Interviewer: A tryptophan sits in a strand at the binding site of our target, an HPr-rel-A system PqqD family peptide chaperone from Kutzneria.

The target reads: MAKVQLDIPSYDRGIGLVSAWPDNYRLTVSVGADGKVSVVGDPAGLTGLAVQLLALAQPGVPTGAHEDLDDFLLVLDEGSAPLRLERA

The starting minibinder reads: MIEFISREDDGDSMIVKVRVNGIIYTIYKENITEEPDGYYDADVYVEREDGEEDYVLVRLYYDEVFGLYKLELSFVDENDYTLKSPYSFYI

The two are predicted to dock like this:
């Protein structure tokens, strides 16, 4: 069993969620002709995505909180489909 | 490490200060192009406290879940867009 230690920006109701990604990572989201979604990244990009998901999972994060990931800001690599992560 | 410092409203304008990895940046809403869907996007040079400039991709919009504007920044090397550092936070 492997253990991974990650620094998750703590949720605070007065500040909201903070998002930070590692430098110079690769992360691509694509949708195939059959509707299959593929997420491809290097270790830093995949870890960065995991951190965003864990941040939304923190206690107290309100329903509807979300992260919109796209290639406009190059959070996802150019050519990616947009991806929304959302807390229910 | 990213830290929100201040938001100052000036009429329809907004001045935002943030600290990114020890460096203070000032972002002016008036320098961000308003898009038809109600949020502001730009790729701009942003002045640092030390007088240098960084090239930044910026998105700013109001998030109704938190009742705050959300500021998204991606610091990119203007000669190589694969060299990037994205951040987001509420102001």
């Amino acid at each position: 069993m492997a253990k991974v230690q990650l620094d998750i920006p703590s949720y605070d109701r007065g500040i909201g969620l903070v998002s930070a990604w590692p430098d110079n990572y690769r992360l691509t989201v694509s949708v195939g002709a059959d509707g299959k979604v593929s997420v491809v990244g290097d270790p830093a990009g995949l870890t960065g995505l995991a951190v965003q998901l864990l941040a939304l999972a923190q206690p107290g994060v309100p329903t509807g909180a979300h992260e919109d990931l796209d290639d406009f800001l190059l959070v996802l690599d150019e050519g990616s489909a947009p991806l929304r992560l959302e807390r229910a | 490490m990213i830290e929100f410092i201040s938001r100052e409203d000036d009429g329809d304008s907004m001045i935002v200060k943030v600290r990114v990895n020890g460096i203070i940046y000032t972002i002016y809403k008036e320098n961000i192009t308003e898009e038809p869907d109600g949020y502001y996007d730009a790729d701009v040079y942003v002045e640092r406290e030390d007088g240098e400039e960084d090239y930044v991709l910026v998105r700013l919009y109001y998030d109704e879940v938190f009742g705050l504007y959300k500021l998204e920044l991606s610091f990119v090397d203007e000669n190589d867009y694969t060299l990037k550092s994205p951040y987001s936070f509420y102001i």

How do they meet?

Designer: Binder strand 8 pairs with the target backbone at that tryptophan, W21, and at S19 and N24. Binder strands 5 to 7 cover the target loop carrying F72, L73 and L74. All structures and binding effects here, however plausible, are computed rather than measured.

Interviewer: What does P86->V do in the binder?

Designer: It is computed to be unfavorable. Valine keeps proline's backbone hydrogen bond to target W21 but leaves target Y25, and neighboring binder residues lose contacts with target N24. Proline's ring may help shape this part of strand 8.

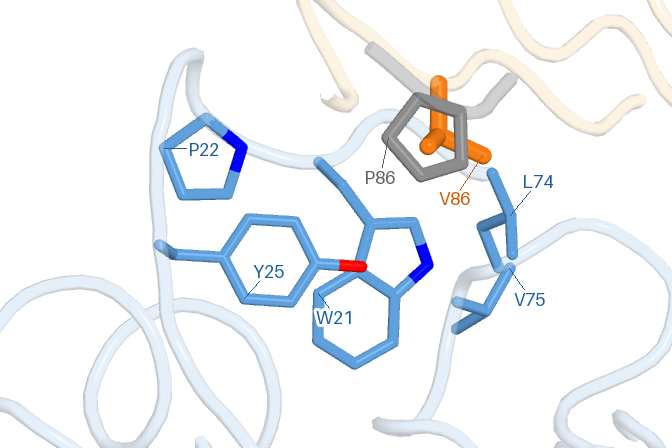
P86->V beside target W21, Y25 and V75, with the old side chain gray, the new orange and target residues blue. The close-ups each come from a single predicted structure, whose polar contacts are dashed; the text goes by what most predictions agree on, which may be fewer bonds.

Interviewer: And Y61->H + K70->H + E72->F?

Designer: Predicted binding is far weaker, with no reliable placement of the binder. Originally, K70 on strand 7 forms a salt bridge with target E67, E72 touches target L73, and Y61 grazes target H66 and D68. Mostly neutral histidine may replace lysine poorly, but the effects cannot be separated.

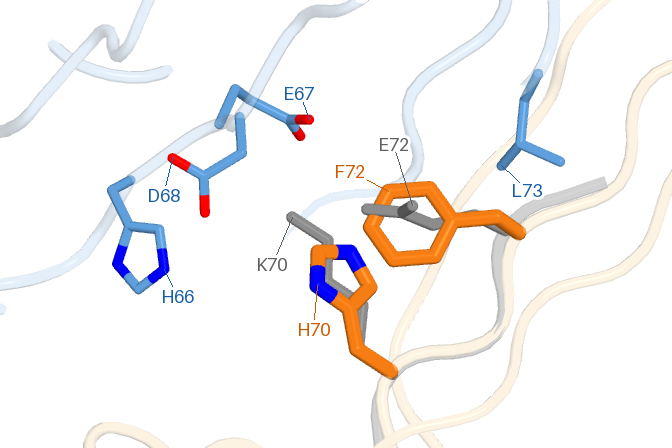
E72->F and K70->H near target H66, E67 and L73.

Interviewer: What about E72->K + P86->I + F89->S?

Designer: That variant is a poorer predicted binder. K72 gains a salt bridge to target E67, while position 89 stays peripheral. Isoleucine, like valine, loses target Y25, and nearby contacts with target N24 go again, possibly outweighing the gain.

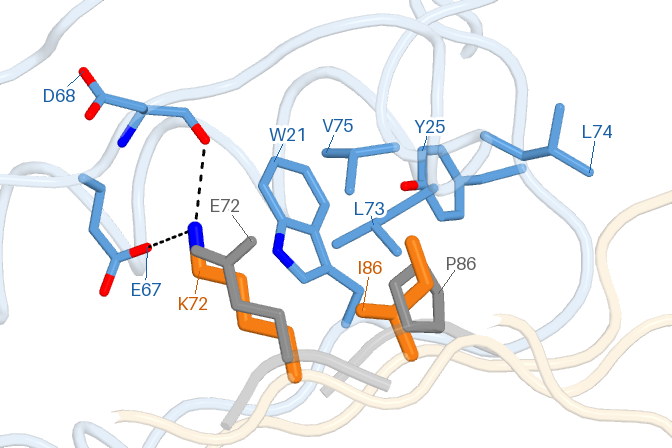
P86->I and E72->K with target W21, Y25 and E67.

Interviewer: How does S74->A + P86->V + Y87->F fare?

Designer: It is predicted to bind more weakly. The binder shifts, losing the hydrogen bonds from position 74 to target L73 and from 86 to target W21. The ring at 87 moves from target A20 to V18. No single mutation can be blamed.

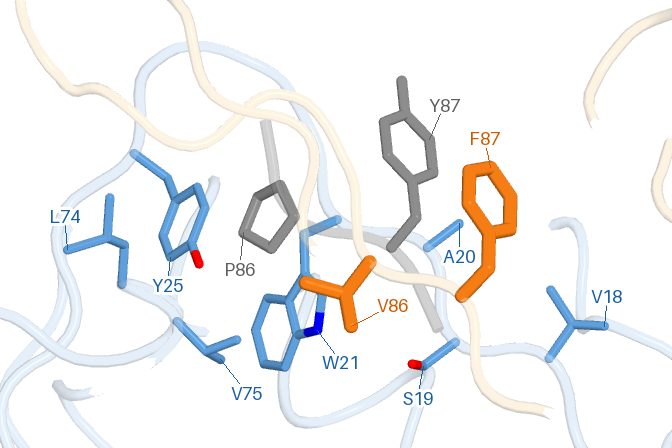
P86->V and Y87->F near target V18, A20 and W21.

Interviewer: And S88->H alone?

Designer: Predicted binding is weaker. Histidine keeps the strand pairing with target S19 and adds a hydrogen bond to target E67, but binder L83 and K84 lose contacts with target N24. Its bulk may disturb how strand 8 sits.

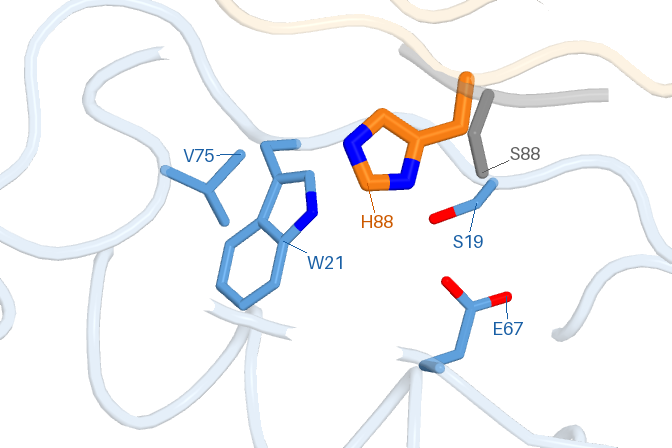
S88->H beside target S19 and E67.

Interviewer: What comes of A42->F + R59->H + F66->Y?

Designer: The combination is computed to be unfavorable. H59 lacks arginine's salt bridge to target D70 and its contact with F72. In a binder loop, Y66 leaves target Y11, G16, L17 and P62, a patch that may not suit its hydroxyl. F42 finds no lasting partner.

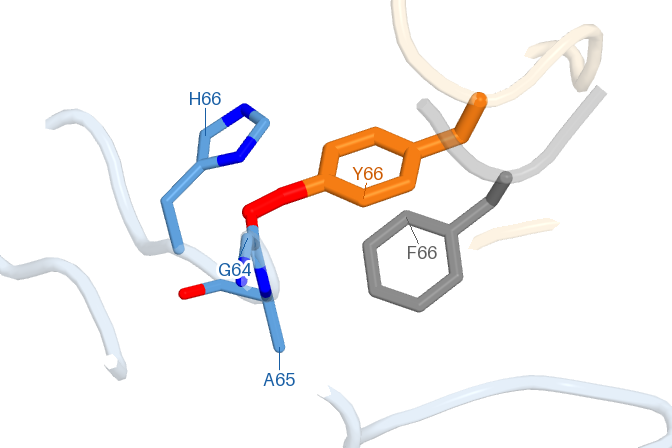
F66->Y near target A65 and H66, with the old binder overlaid on the new pose.

Interviewer: And D63->H + V65->Y + Y90->E?

Designer: This is a far poorer predicted binder, without a trustworthy pose. Before, V65 rests on target P62 and G64, Y90 covers target G16 and L17, and D63 skims target H66. Crowding at 65 or a charge against nonpolar surface at 90 might hurt.

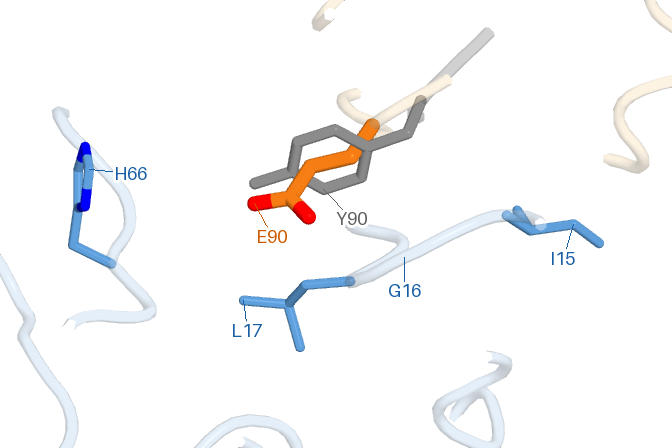
Y90->E near target G16 and L17.

Interviewer: What does K84->R do?

Designer: Predicted binding is about unchanged, so the start remains the current lead. On strand 8, arginine keeps the salt bridge to target D77 and trades hydrogen bonds with target N24 for ones with Y25 and V75. It also nears positively charged target R26, so gains and costs may cancel.

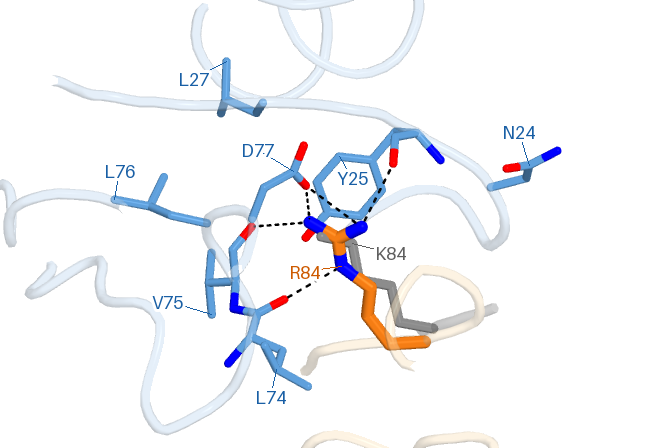
K84->R among target N24, Y25, L74 and D77.

Interviewer: And L68->K?

Designer: It is predicted to bind more tightly and becomes the current lead. Leucine on strand 7 only brushes target I15, whereas lysine hydrogen-bonds to the backbone of target G14. Its long, amine-tipped side chain seems suited to reaching that loop.

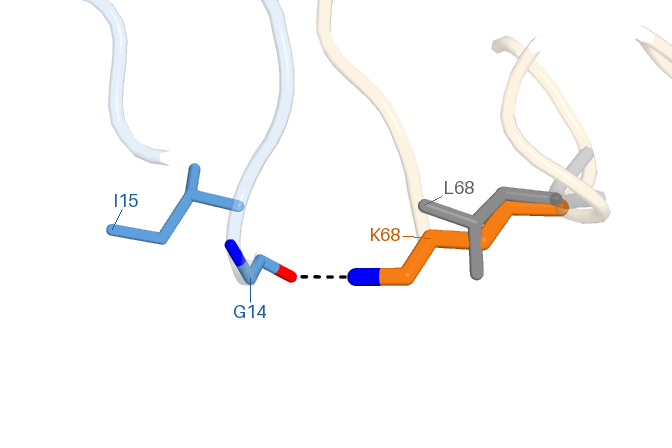
L68->K beside target G14 and I15.

Interviewer: With K68 in place, what about S74->A?

Designer: That is computed to be strongly unfavorable. Alanine on strand 7 still touches target L73 but has no hydroxyl to bond with its backbone, and contacts with target N24 fade too. The serine's hydrogen bond probably anchors this region.

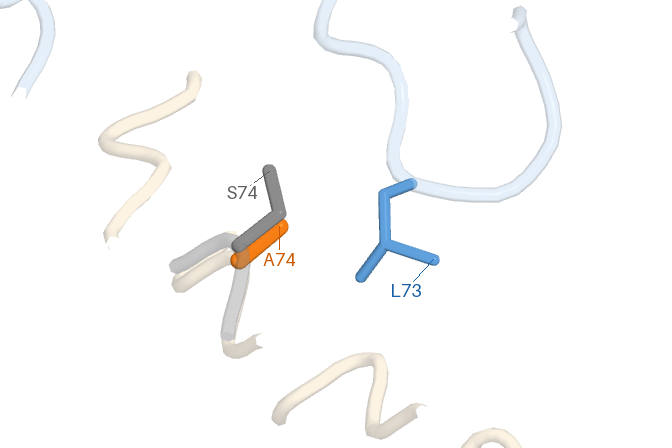
S74->A against target L73.

Interviewer: How about S13->D?

Designer: It is computed to be neutral and is not kept. Neither residue at this strand 2 position makes lasting contact with the target.

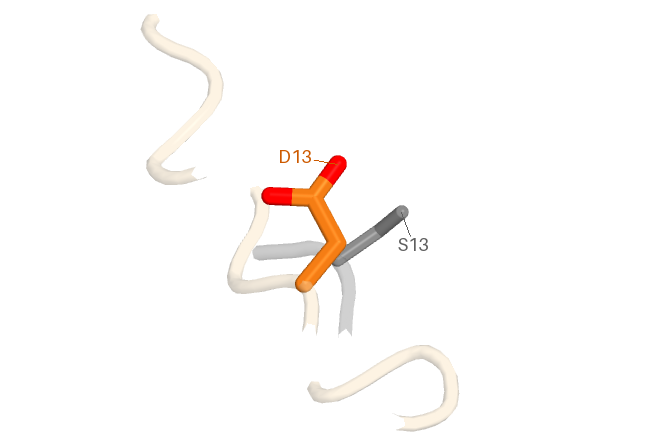
S13->D, with no target residue close enough to draw.

Interviewer: And D63->R?

Designer: Predicted binding is much weaker, and no dependable pose emerges. The aspartate on strand 6 hardly reaches target H66, so its contacts don't explain this. Charge or local structure may matter; the earlier variant with histidine here also loses its pose.

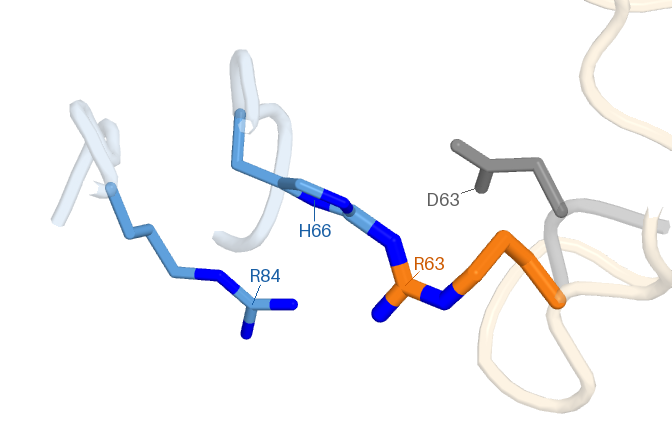
D63->R with the target's H66 and R84.

Interviewer: What happens with R59->L + E72->N + Y90->L?

Designer: The variant is predicted to bind more weakly. L90 gains a backbone hydrogen bond with target I15, and N72 still meets target L73. However, the salt bridge to target D70 disappears, and binder F66 slips off target Y11 and G16. Those losses may dominate.

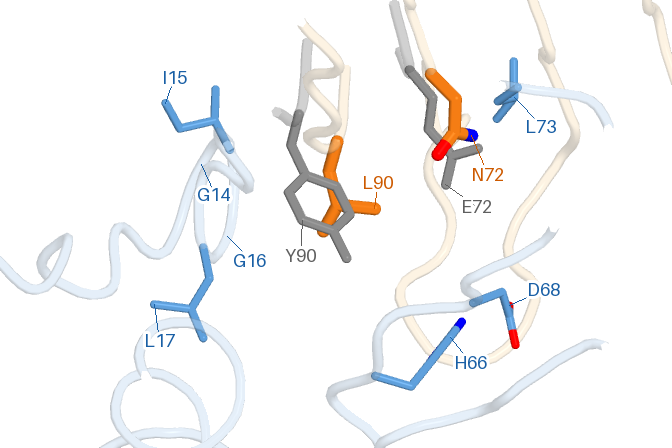
Y90->L and E72->N near target I15, L17 and L73.

Interviewer: And F89->L?

Designer: It gives a better predicted binder, now the current lead. Both side chains on strand 8 merely graze target L17 and V18, so the contacts leave the gain unexplained.

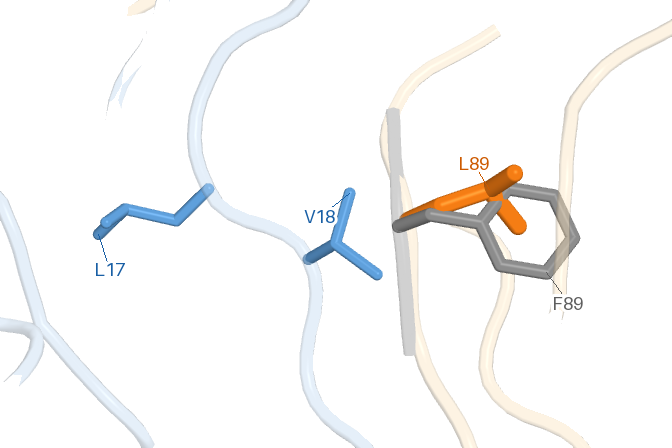
F89->L beside target L17 and V18.

Interviewer: What does K68->E do?

Designer: It is predicted to bind far more weakly. Glutamate cannot donate lysine's hydrogen bond to target G14, and the adjacent binder loop loses contacts with target Y11, L17 and P62. Leucine lacks that bond too, so the negative charge may carry its own cost.

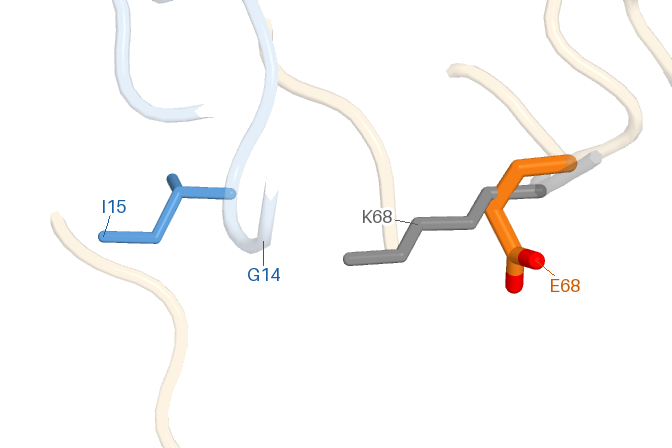
K68->E near target G14 and I15.

Interviewer: And D41->S?

Designer: Predicted binding holds about level, and the current lead stands. Either residue on strand 5 lies against target F72, suggesting the charge is dispensable.

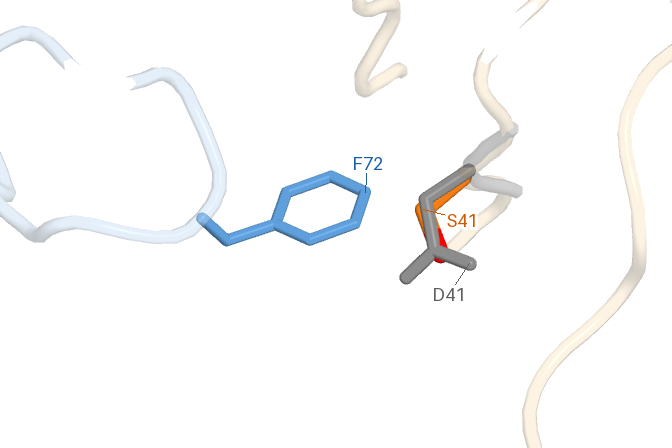
D41->S against target F72.

Interviewer: How does I32->L + V44->L + P86->V fare?

Designer: It is computed to be favorable and becomes the current lead. V86 keeps target W21 and, this time, Y25, giving up V75. Binder positions 32, in a loop, and 44, on strand 5, have no lasting target contact. Valine alone is unfavorable in the starting design's predictions, so context apparently matters, perhaps through internal packing, but no mutation earns individual credit.

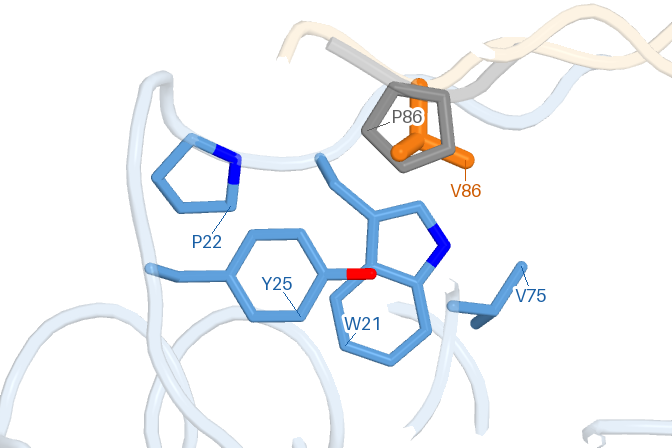
P86->V with target W21, Y25 and V75.

Interviewer: Which design is best overall?

Designer: That one, carrying I32->L + V44->L + L68->K + P86->V + F89->L. Its predicted binding is far stronger than the start's, and its interface is modelled with confidence.

It reads: MIEFISREDDGDSMIVKVRVNGIIYTIYKENLTEEPDGYYDADLYVEREDGEEDYVLVRLYYDEVFGKYKLELSFVDENDYTLKSVYSLYI

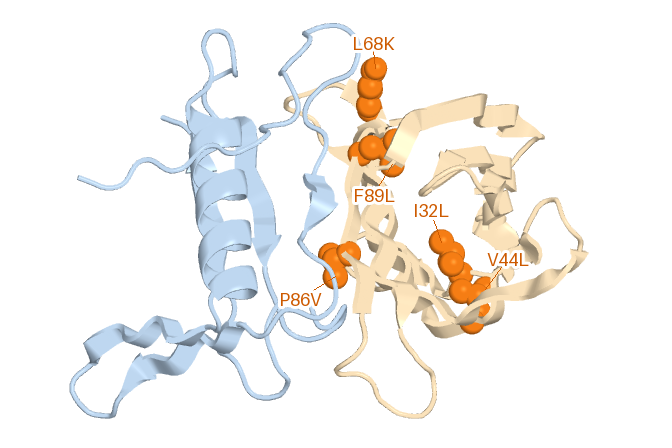
The whole final complex, target pale blue and binder pale orange, with side chains that differ from the start as orange spheres.

Interviewer: So what does this target want from a binder?

Designer: The predictions favor a strand whose positions 84, 86 and 88 pair with target N24, W21 and S19. They also favor hydrogen-bond donors facing target backbone: serine at 74 for target L73, and lysine at 68 for target G14. Leucine is preferred to phenylalanine at 89, while valine at 86 depends on context.

The best model retains positive side chains at 59, 70 and 84 opposite target D70, E67 and D77, and aromatic rings at 66 and 90 over target G16 and L17, though most of these are changed only in combinations. The predictions argue against alanine at 74, glutamate at 68, arginine at 63 and histidine at 88, and against gaining a new contact at the expense of established ones.